# Editing a minibinder against a copper-binding protein

The target is a four-helix bundle copper-binding protein from Bacillales.

Target sequence: MHYAMAHHNQNNMDQQQMVNIIQDCEATCEYTKYCILEMDGSNHRKEQLRLLEDCADICTLTAKCIARCSNFSKSIASLCAQICDTCGNHCLQHPDELSQHCGRVCLQCAQACRYFAMSA

Starting binder sequence: SREERMAYLKTKNASDLSEPMVDELAMLVLGYIAVLQEENGVGDTGEAYYLRVKDGKLVLTVYNYKTKKDTEIVAKSVEELLEGIKEHVKQ

This is the structural model for those sequences.
């Protein structure tokens, strides 16, 4: 059954990897929000915290819709890309490694969502 | 097909790629990495990838969730990028 894994990598890779990216982004945003709330000076991160919450929520919905082949998946992915771009770019404005990591994960997610939304 | 799209994109320099083409390439690169990892007996490495064009070059950020290691693969062309990815996976 090792052939099935190699074959899956070619035919289902983009969609499966895209869903994995979205789910990792959701989890990363949730963890980042938690960690920021535990930081001294978290009151300076209110916009970041709101974006992280919105990003995690849209990622959750997007992954669910893609998994069940919803007719709305492309529209939802387009919105997910916009929110993840905004959240990711905002996170990158903060110098801490936690925010930098989350920013890169969000931008990868946005890229995957744009590709999904634009594909036939 | 994905093979046809990759063959087409391999002819391109970074400056030739539109944003949708970069997004497409990024997804094709994920498949390419997965095949290379399987061929080299490398399991799930916990890596995230973000591909962009910066200063006329392709930049693939490779970030490892487990080790917190962050590296960049920089290339002027798609073909150069794929060679850099091969070297990365061999590590």
């Amino acid at each position: 059954m090792h052939y099935a894994m190699a074959h899956h990598n070619q035919n289902n890779m983009d969609q499966q990897q895209m869903v994995n990216i979205i789910q990792d982004c959701e989890a990363t945003c949730e963890y980042t929000k938690y960690c920021i709330l535990e930081m001294d000076g978290s009151n300076h991160r209110k916009e970041q915290l709101r974006l992280l919450e919105d990003c995690a929520d849209i990622c959750t919905l997007t992954a669910k819709c893609i998994a069940r082949c919803s007719n709305f998946s492309k529209s939802i992915a387009s919105l997910c890309a916009q929110i993840c771009d905004t959240c990711g770019n905002h996170c990158l404005q903060h110098p801490d490694e936690l925010s930098q990591h989350c920013g890169r994960v969000c931008l990868q997610c946005a890229q995957a969502c744009r590709y999904f939304a634009m594909s036939a | 097909s994905r093979e046809e799209r990759m063959a087409y994109l391999k002819t391109k320099n970074a400056s030739d790629l539109s944003e949708p083409m970069v997004d497409e390439l990024a997804m094709l690169v994920l498949g390419y990495i997965a095949v290379l990892q399987e061929e080299n007996g490398v399991g799930d490495t916990g890596e995230a990838y973000y591909l962009r064009v910066k200063d006329g070059k392709l930049v693939l950020t490779v970030y490892n969730y487990k080790t917190k290691k962050d590296t960049e693969i920089v290339a002027k062309s798609v073909e150069e990028l794929l060679e850099g990815i091969k070297e990365h996976v061999k590590q």

All structures and effects on binding described here are computed predictions, not measurements.

## Helix 2 and strand 1

Problem 1. Is it true that the binder edits D23S + M27Y would leave predicted binding unaffected?

Solution. No, it would drop sharply. In helix 2, D23 forms a hydrogen bond with target Q111 and a salt bridge with target R114, while M27 rests against target M18, A112 and Y115. Serine removes the charge and tyrosine adds rigid bulk. Either could matter, but the variant cannot be placed reliably. The starting sequence remains the best design so far.

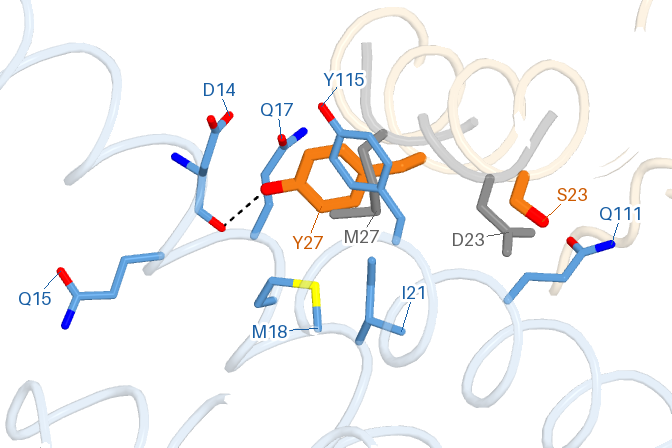
D23S + M27Y near target M18, Q111 and Y115, with old side chains gray, new ones orange and target residues blue. Each close-up shows one of several predicted models, with close polar atoms joined by dashes; only those that persist from model to model count as bonds in the text.

Problem 2. Judge the V53I variant: does predicted binding drop?

Solution. No, it holds steady. The binder shifts position, but neither side chain at this strand 1 site consistently touches the target. V53 stays.

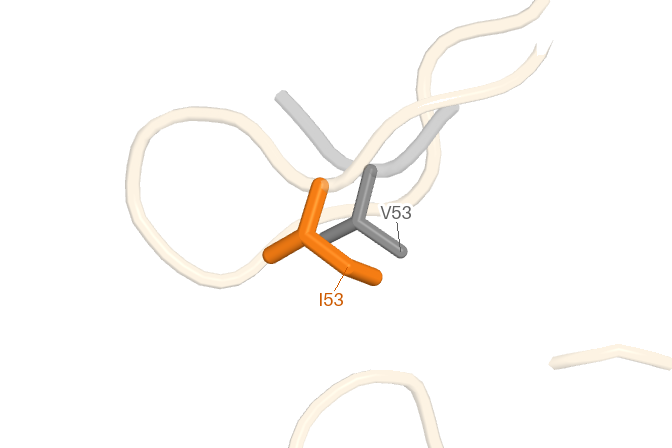
V53I, with no target residue close enough to draw.

Problem 3. Would A26R + Y49F be a step backward?

Solution. Yes, predicted binding worsens greatly, and both edits are dropped. A26 in helix 2 lies against target Q111, and the backbone of Y49 in strand 1 hydrogen-bonds to target Q108. Phenylalanine could keep that bond, so crowding by arginine is plausible, but no dependable complex emerges to confirm it.

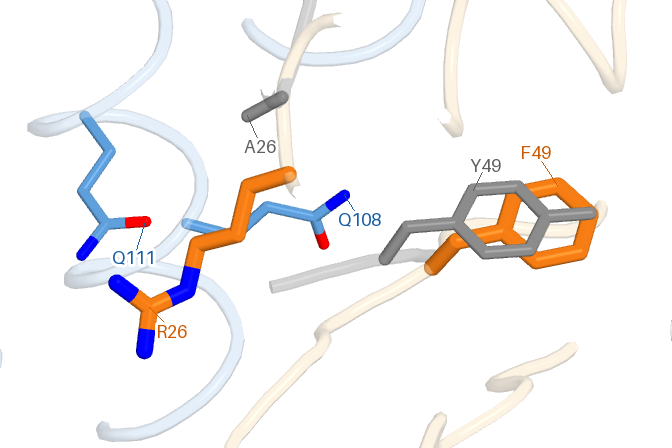
A26R + Y49F near target Q108 and Q111.

## Strand 2 and its surroundings

Problem 4. Give a verdict on E38K + Y63T: tighter, looser or the same predicted binding?

Solution. Much tighter, and both edits carry forward. In helix 2, E38K removes a glancing contact with target N9. In strand 2, threonine still touches target H101 but loses tyrosine's hydrogen bond. The binder resettles, bringing Y65 against target D24 and K68 against target H101. That repositioning may explain the gain, though neither edit is isolated.

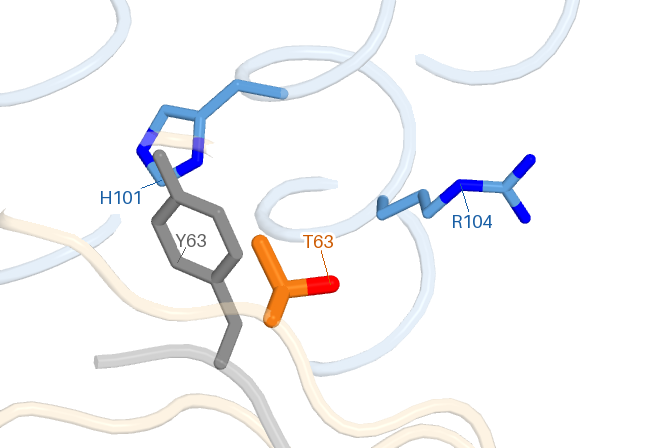
Y63T near target H101 and R104.

Problem 5. Is Y50F + T63Y predicted to be a help, a hindrance or neither?

Solution. A large hindrance, so neither edit stays. F50 in strand 1 retains contact with target L107 and Q111, and Y63 reaches target R104 as well as H101. However, the contacts that binder Y65 and K68 gained in step 4 disappear.

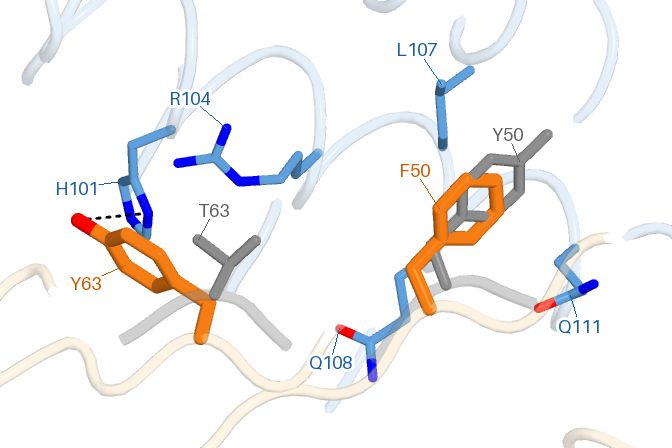
Y50F + T63Y near target H101, R104, L107 and Q111.

Problem 6. What is the expected binding outcome of D23E + Y65K?

Solution. Probably much diminished binding, and the pair is discarded. The longer E23 keeps the salt bridge to target R114 but loses the hydrogen bond to target Q111. In the loop after strand 2, K65 trades ring contacts with target D24, H101 and V105 for a salt bridge to that aspartate. Charge pairing apparently cannot cover these losses.

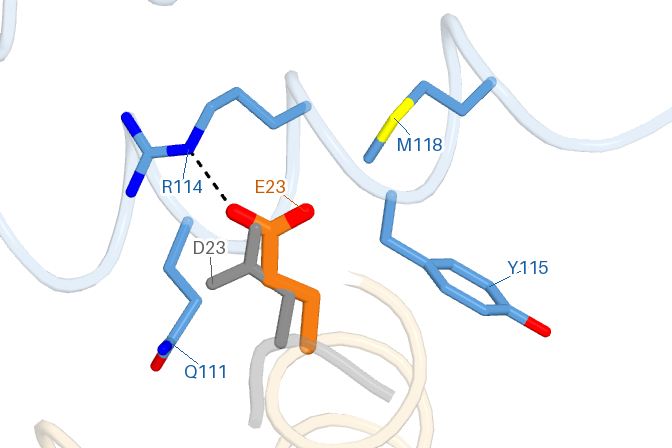
D23E near target Q111 and R114.

Problem 7. Is it true that G31Q + T63Y would leave predicted binding unaffected?

Solution. No, it would fall steeply, so both are dropped. In helix 2, Q31 hydrogen-bonds to target Q17, which glycine only grazes. Y63 keeps threonine's contact with target H101, but binder K68 loses its own, and Y65 parts from target D24 and V105. These losses may outweigh the new bond.

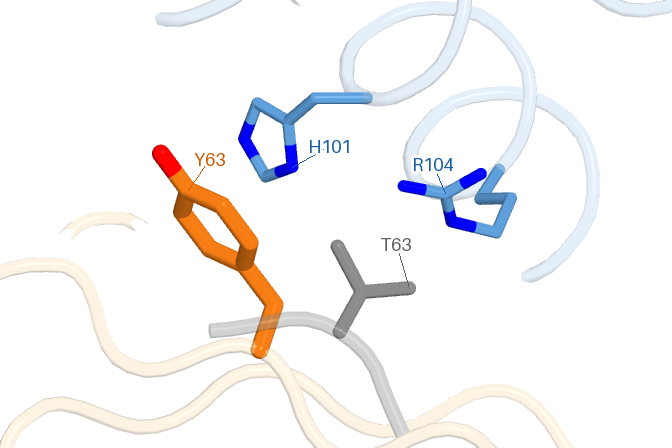
T63Y near target H101 and R104.

Problem 8. Judge the V29I + T63Y variant: does predicted binding drop?

Solution. Yes, sharply, and the step 4 design stands. Position 29 in helix 2 has no lasting target contact either way. Y63 still meets target H101 while binder K68 again leaves it, a small change that hardly explains the fall.

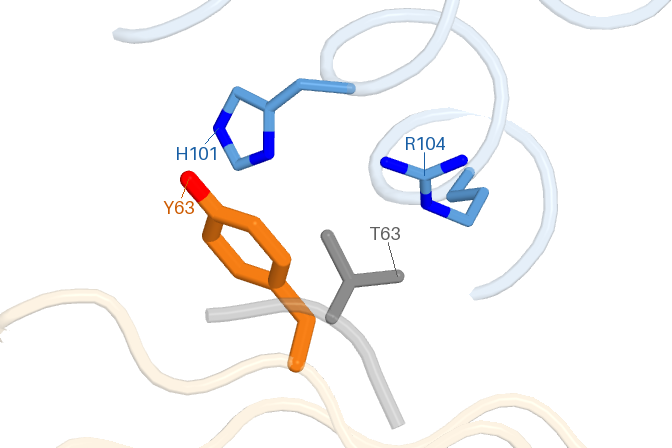
T63Y beside target H101 and R104.

Problem 9. Would T63Y + I85V be a step backward?

Solution. No, a predicted step forward, and both edits are kept. Y63 now hydrogen-bonds to target H101 and touches target R104. Binder Y65 gains a hydrogen bond to target D24, although K68 again leaves target H101. Position 85 in helix 3 has no steady target partner. Its smaller valine might adjust the binder's own packing to suit Y63, but I85V is never tested alone.

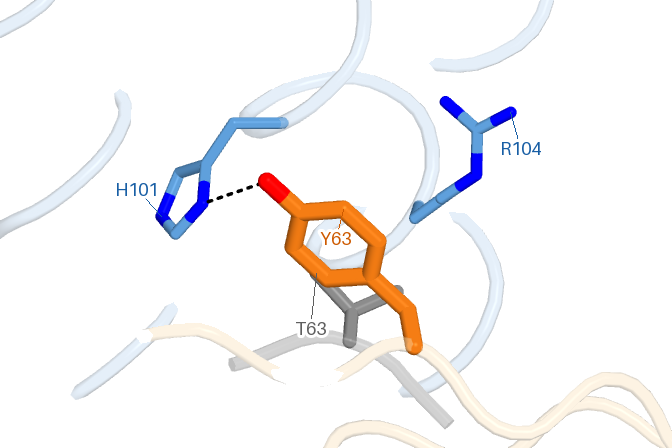
T63Y with target H101 and R104.

## Around strand 1

Problem 10. Give a verdict on A48I + Y50F: tighter, looser or the same predicted binding?

Solution. About the same, so neither is kept. The larger I48 fits against target R104, V105 and Q108, where alanine makes little contact, and F50 preserves the ring's packing. Binder Y63 and Y65 lose their hydrogen bonds to the target, so gains and losses may cancel.

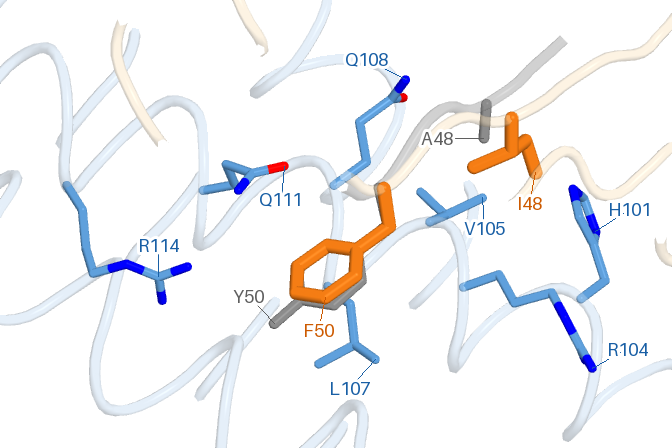
A48I + Y50F near target R104, V105, L107, Q108 and Q111.

Problem 11. Is V22S + Y49H predicted to be a help, a hindrance or neither?

Solution. A severe hindrance, and both are discarded. S22 in helix 2 loses valine's faint contact with target Q111, and H49 loses the backbone hydrogen bond to target Q108. Binder Y63 and Y65 lose their hydrogen bonds too, suggesting a disturbance that spreads across the sheet.

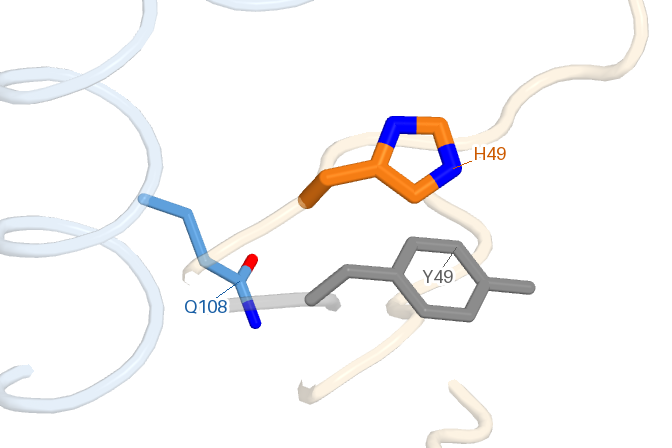
Y49H near target Q108.

Problem 12. What is the expected binding outcome of Y50F alone?

Solution. Probably much weaker binding, so Y50 stays. The ring still meets target L107 and Q111, but the binder shifts. Its D23 leaves target Y115, and its Y65 loses the hydrogen bond to target D24. The hydroxyl may help seat this design, though step 10 suggests that other edits can offset its absence.

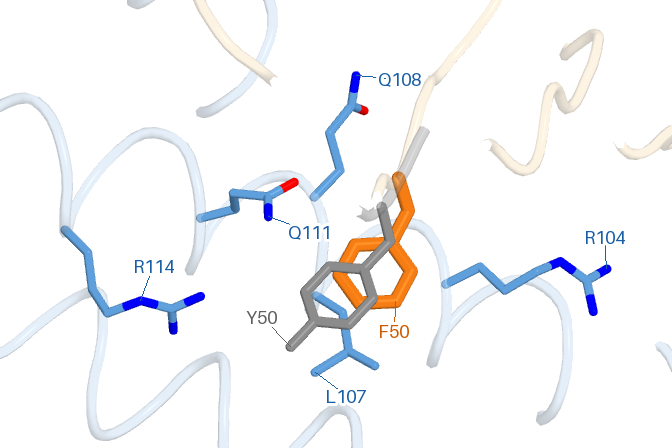
Y50F near target L107, Q111 and R114.

## Strand 2 and the adjoining loop

Problem 13. Is it true that Y65L would leave predicted binding unaffected?

Solution. Yes, essentially, and Y65 stays. Leucine keeps contact with target H101 but gives up target V105 and the hydrogen bond to target D24. Binder Y63 also loses its hydrogen bond, so these two bonds alone seem unable to explain the earlier drops.

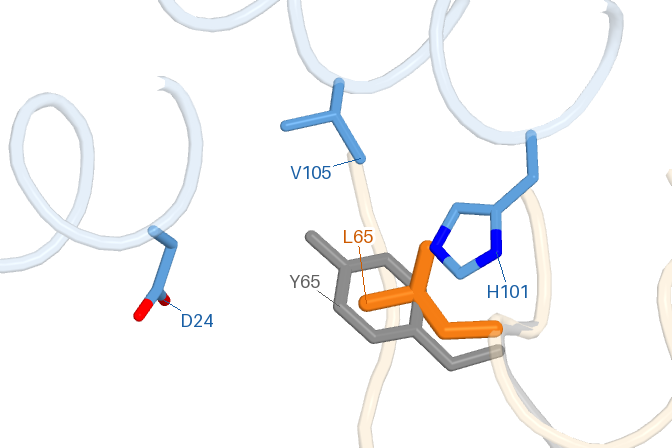
Y65L near target D24, H101 and V105.

Problem 14. Judge the Y63H variant: does predicted binding drop?

Solution. No, it climbs, making this the best design so far. Like tyrosine, histidine hydrogen-bonds to target H101 and lies against target H101 and R104. Elsewhere, A48 meets target Q108, T61 meets target R104, and Y50 hydrogen-bonds to target R114. The smaller polar ring may let the sheet settle closer.

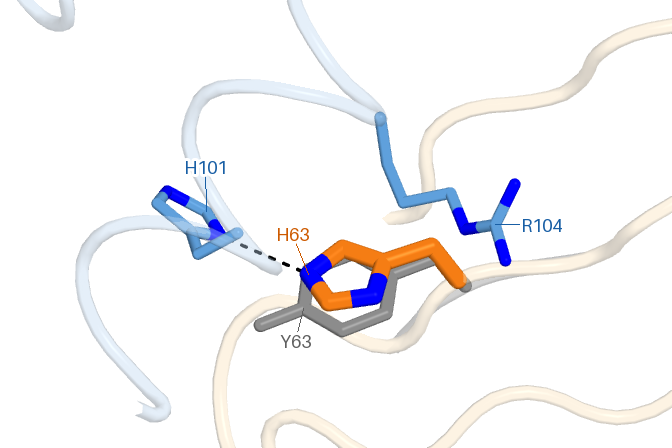
Y63H near target H101 and R104.

Problem 15. Would Y65K be a step backward?

Solution. No, the prediction is more like standing still, and Y65 stays. Lysine replaces the hydrogen bond to target D24 with a salt bridge and keeps contact with target H101, though not V105. This casts suspicion on D23E in step 6, although the surrounding design differs.

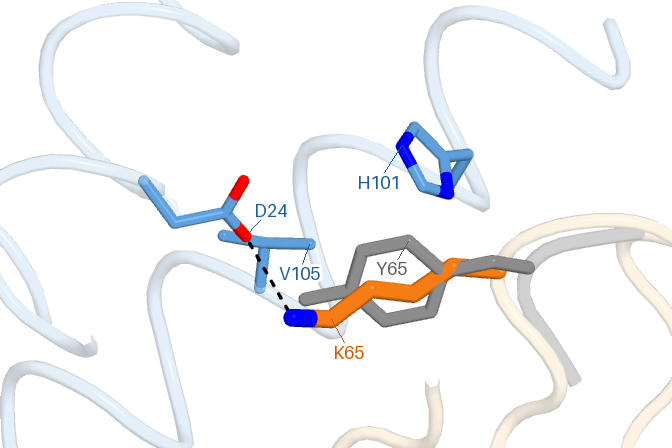
Y65K near target D24, H101 and V105.

## The N-terminal helices and strand 1

Problem 16. Give a verdict on V22I: tighter, looser or the same predicted binding?

Solution. About the same, so V22 stays. Both side chains merely brush target Q111, and the extra carbon finds no new partner.

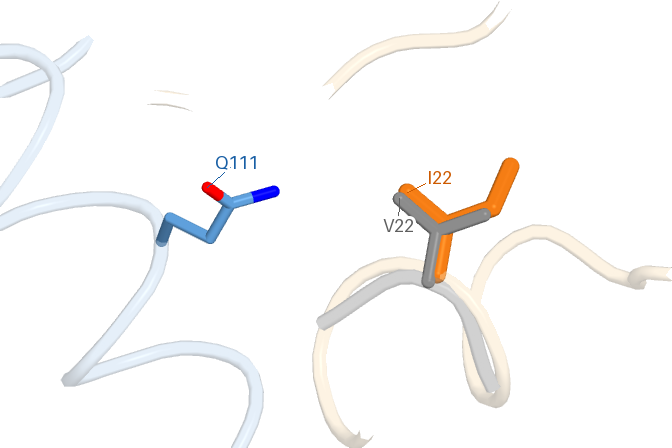
V22I near target Q111.

Problem 17. Is R2Q predicted to be a help, a hindrance or neither?

Solution. Neither, really, and R2 stays. In helix 1, contact with target Q10 gives way to a hydrogen bond with target D14, apparently an even trade.

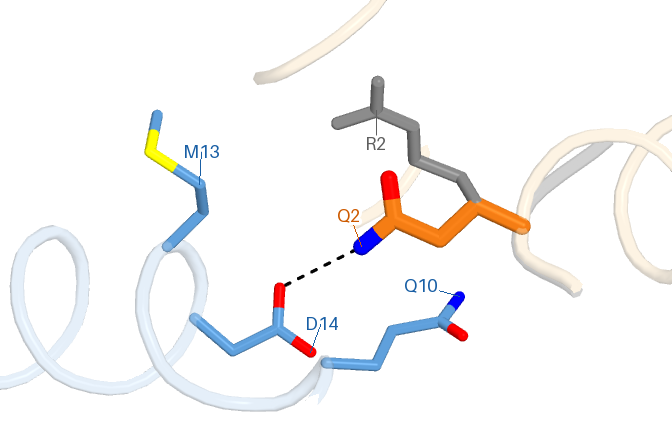
R2Q near target Q10, M13 and D14.

Problem 18. What is the expected binding outcome of S1P + Y50F?

Solution. Probably unchanged binding, and neither is kept. Neither terminal residue holds onto the target. F50 loses the hydrogen bond to target R114 but still rests on target L107 and Q111. The contacts do not explain the contrast with step 12.

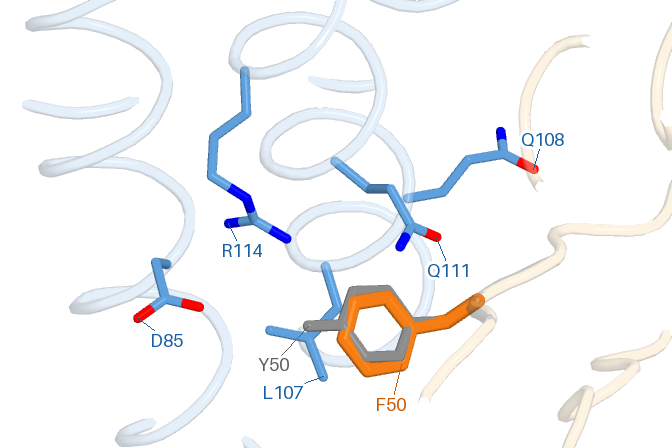
Y50F beside target L107, Q111 and R114.

Problem 19. Is it true that P20N + Y50E would leave predicted binding unaffected?

Solution. No, it would plunge, leaving no credible placement, and both are dropped. P20 in helix 2 sits against target M118, and Y50 against target L107 and Q111. Glutamate could in principle pair with target R114, but both edits remove nonpolar surface, and either may be responsible.

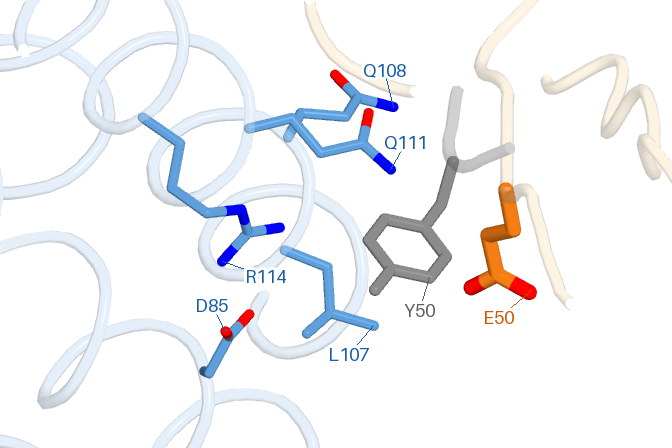
Y50E near target L107, Q111 and R114.

## The whole interface

The best design overall comes from step 14. It carries E38K + Y63H + I85V and is predicted to bind far better than the start.

Final binder sequence: SREERMAYLKTKNASDLSEPMVDELAMLVLGYIAVLQKENGVGDTGEAYYLRVKDGKLVLTVHNYKTKKDTEIVAKSVEELLEGVKEHVKQ

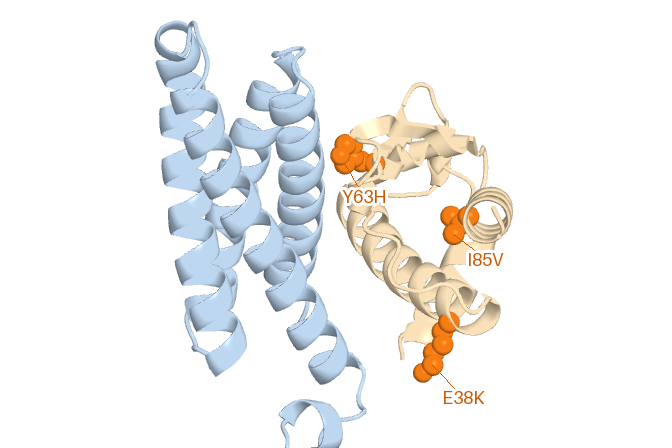
The final complex, with the target pale blue, the binder pale orange and side chains that differ from the start as orange spheres.

The predictions favor a binder that surrounds target Q111 and its neighbors with a short acid at 23, a small residue at 26, a flexible hydrophobe at 27 and backbone hydrogen bonds from 49 and 51, though support for these comes from contacts and paired edits only. An aromatic ring suits position 50, with tyrosine safer than phenylalanine.

Opposite target H101 and R104, they favor histidine at binder position 63, with binder D70 supplying a salt bridge. Position 65 accepts tyrosine, leucine or lysine, each able to touch target H101. They argue against edit pairs that disturb the binder's D23, enlarge its A26 or remove its ring at 50, and against assuming that one added contact improves the whole interface.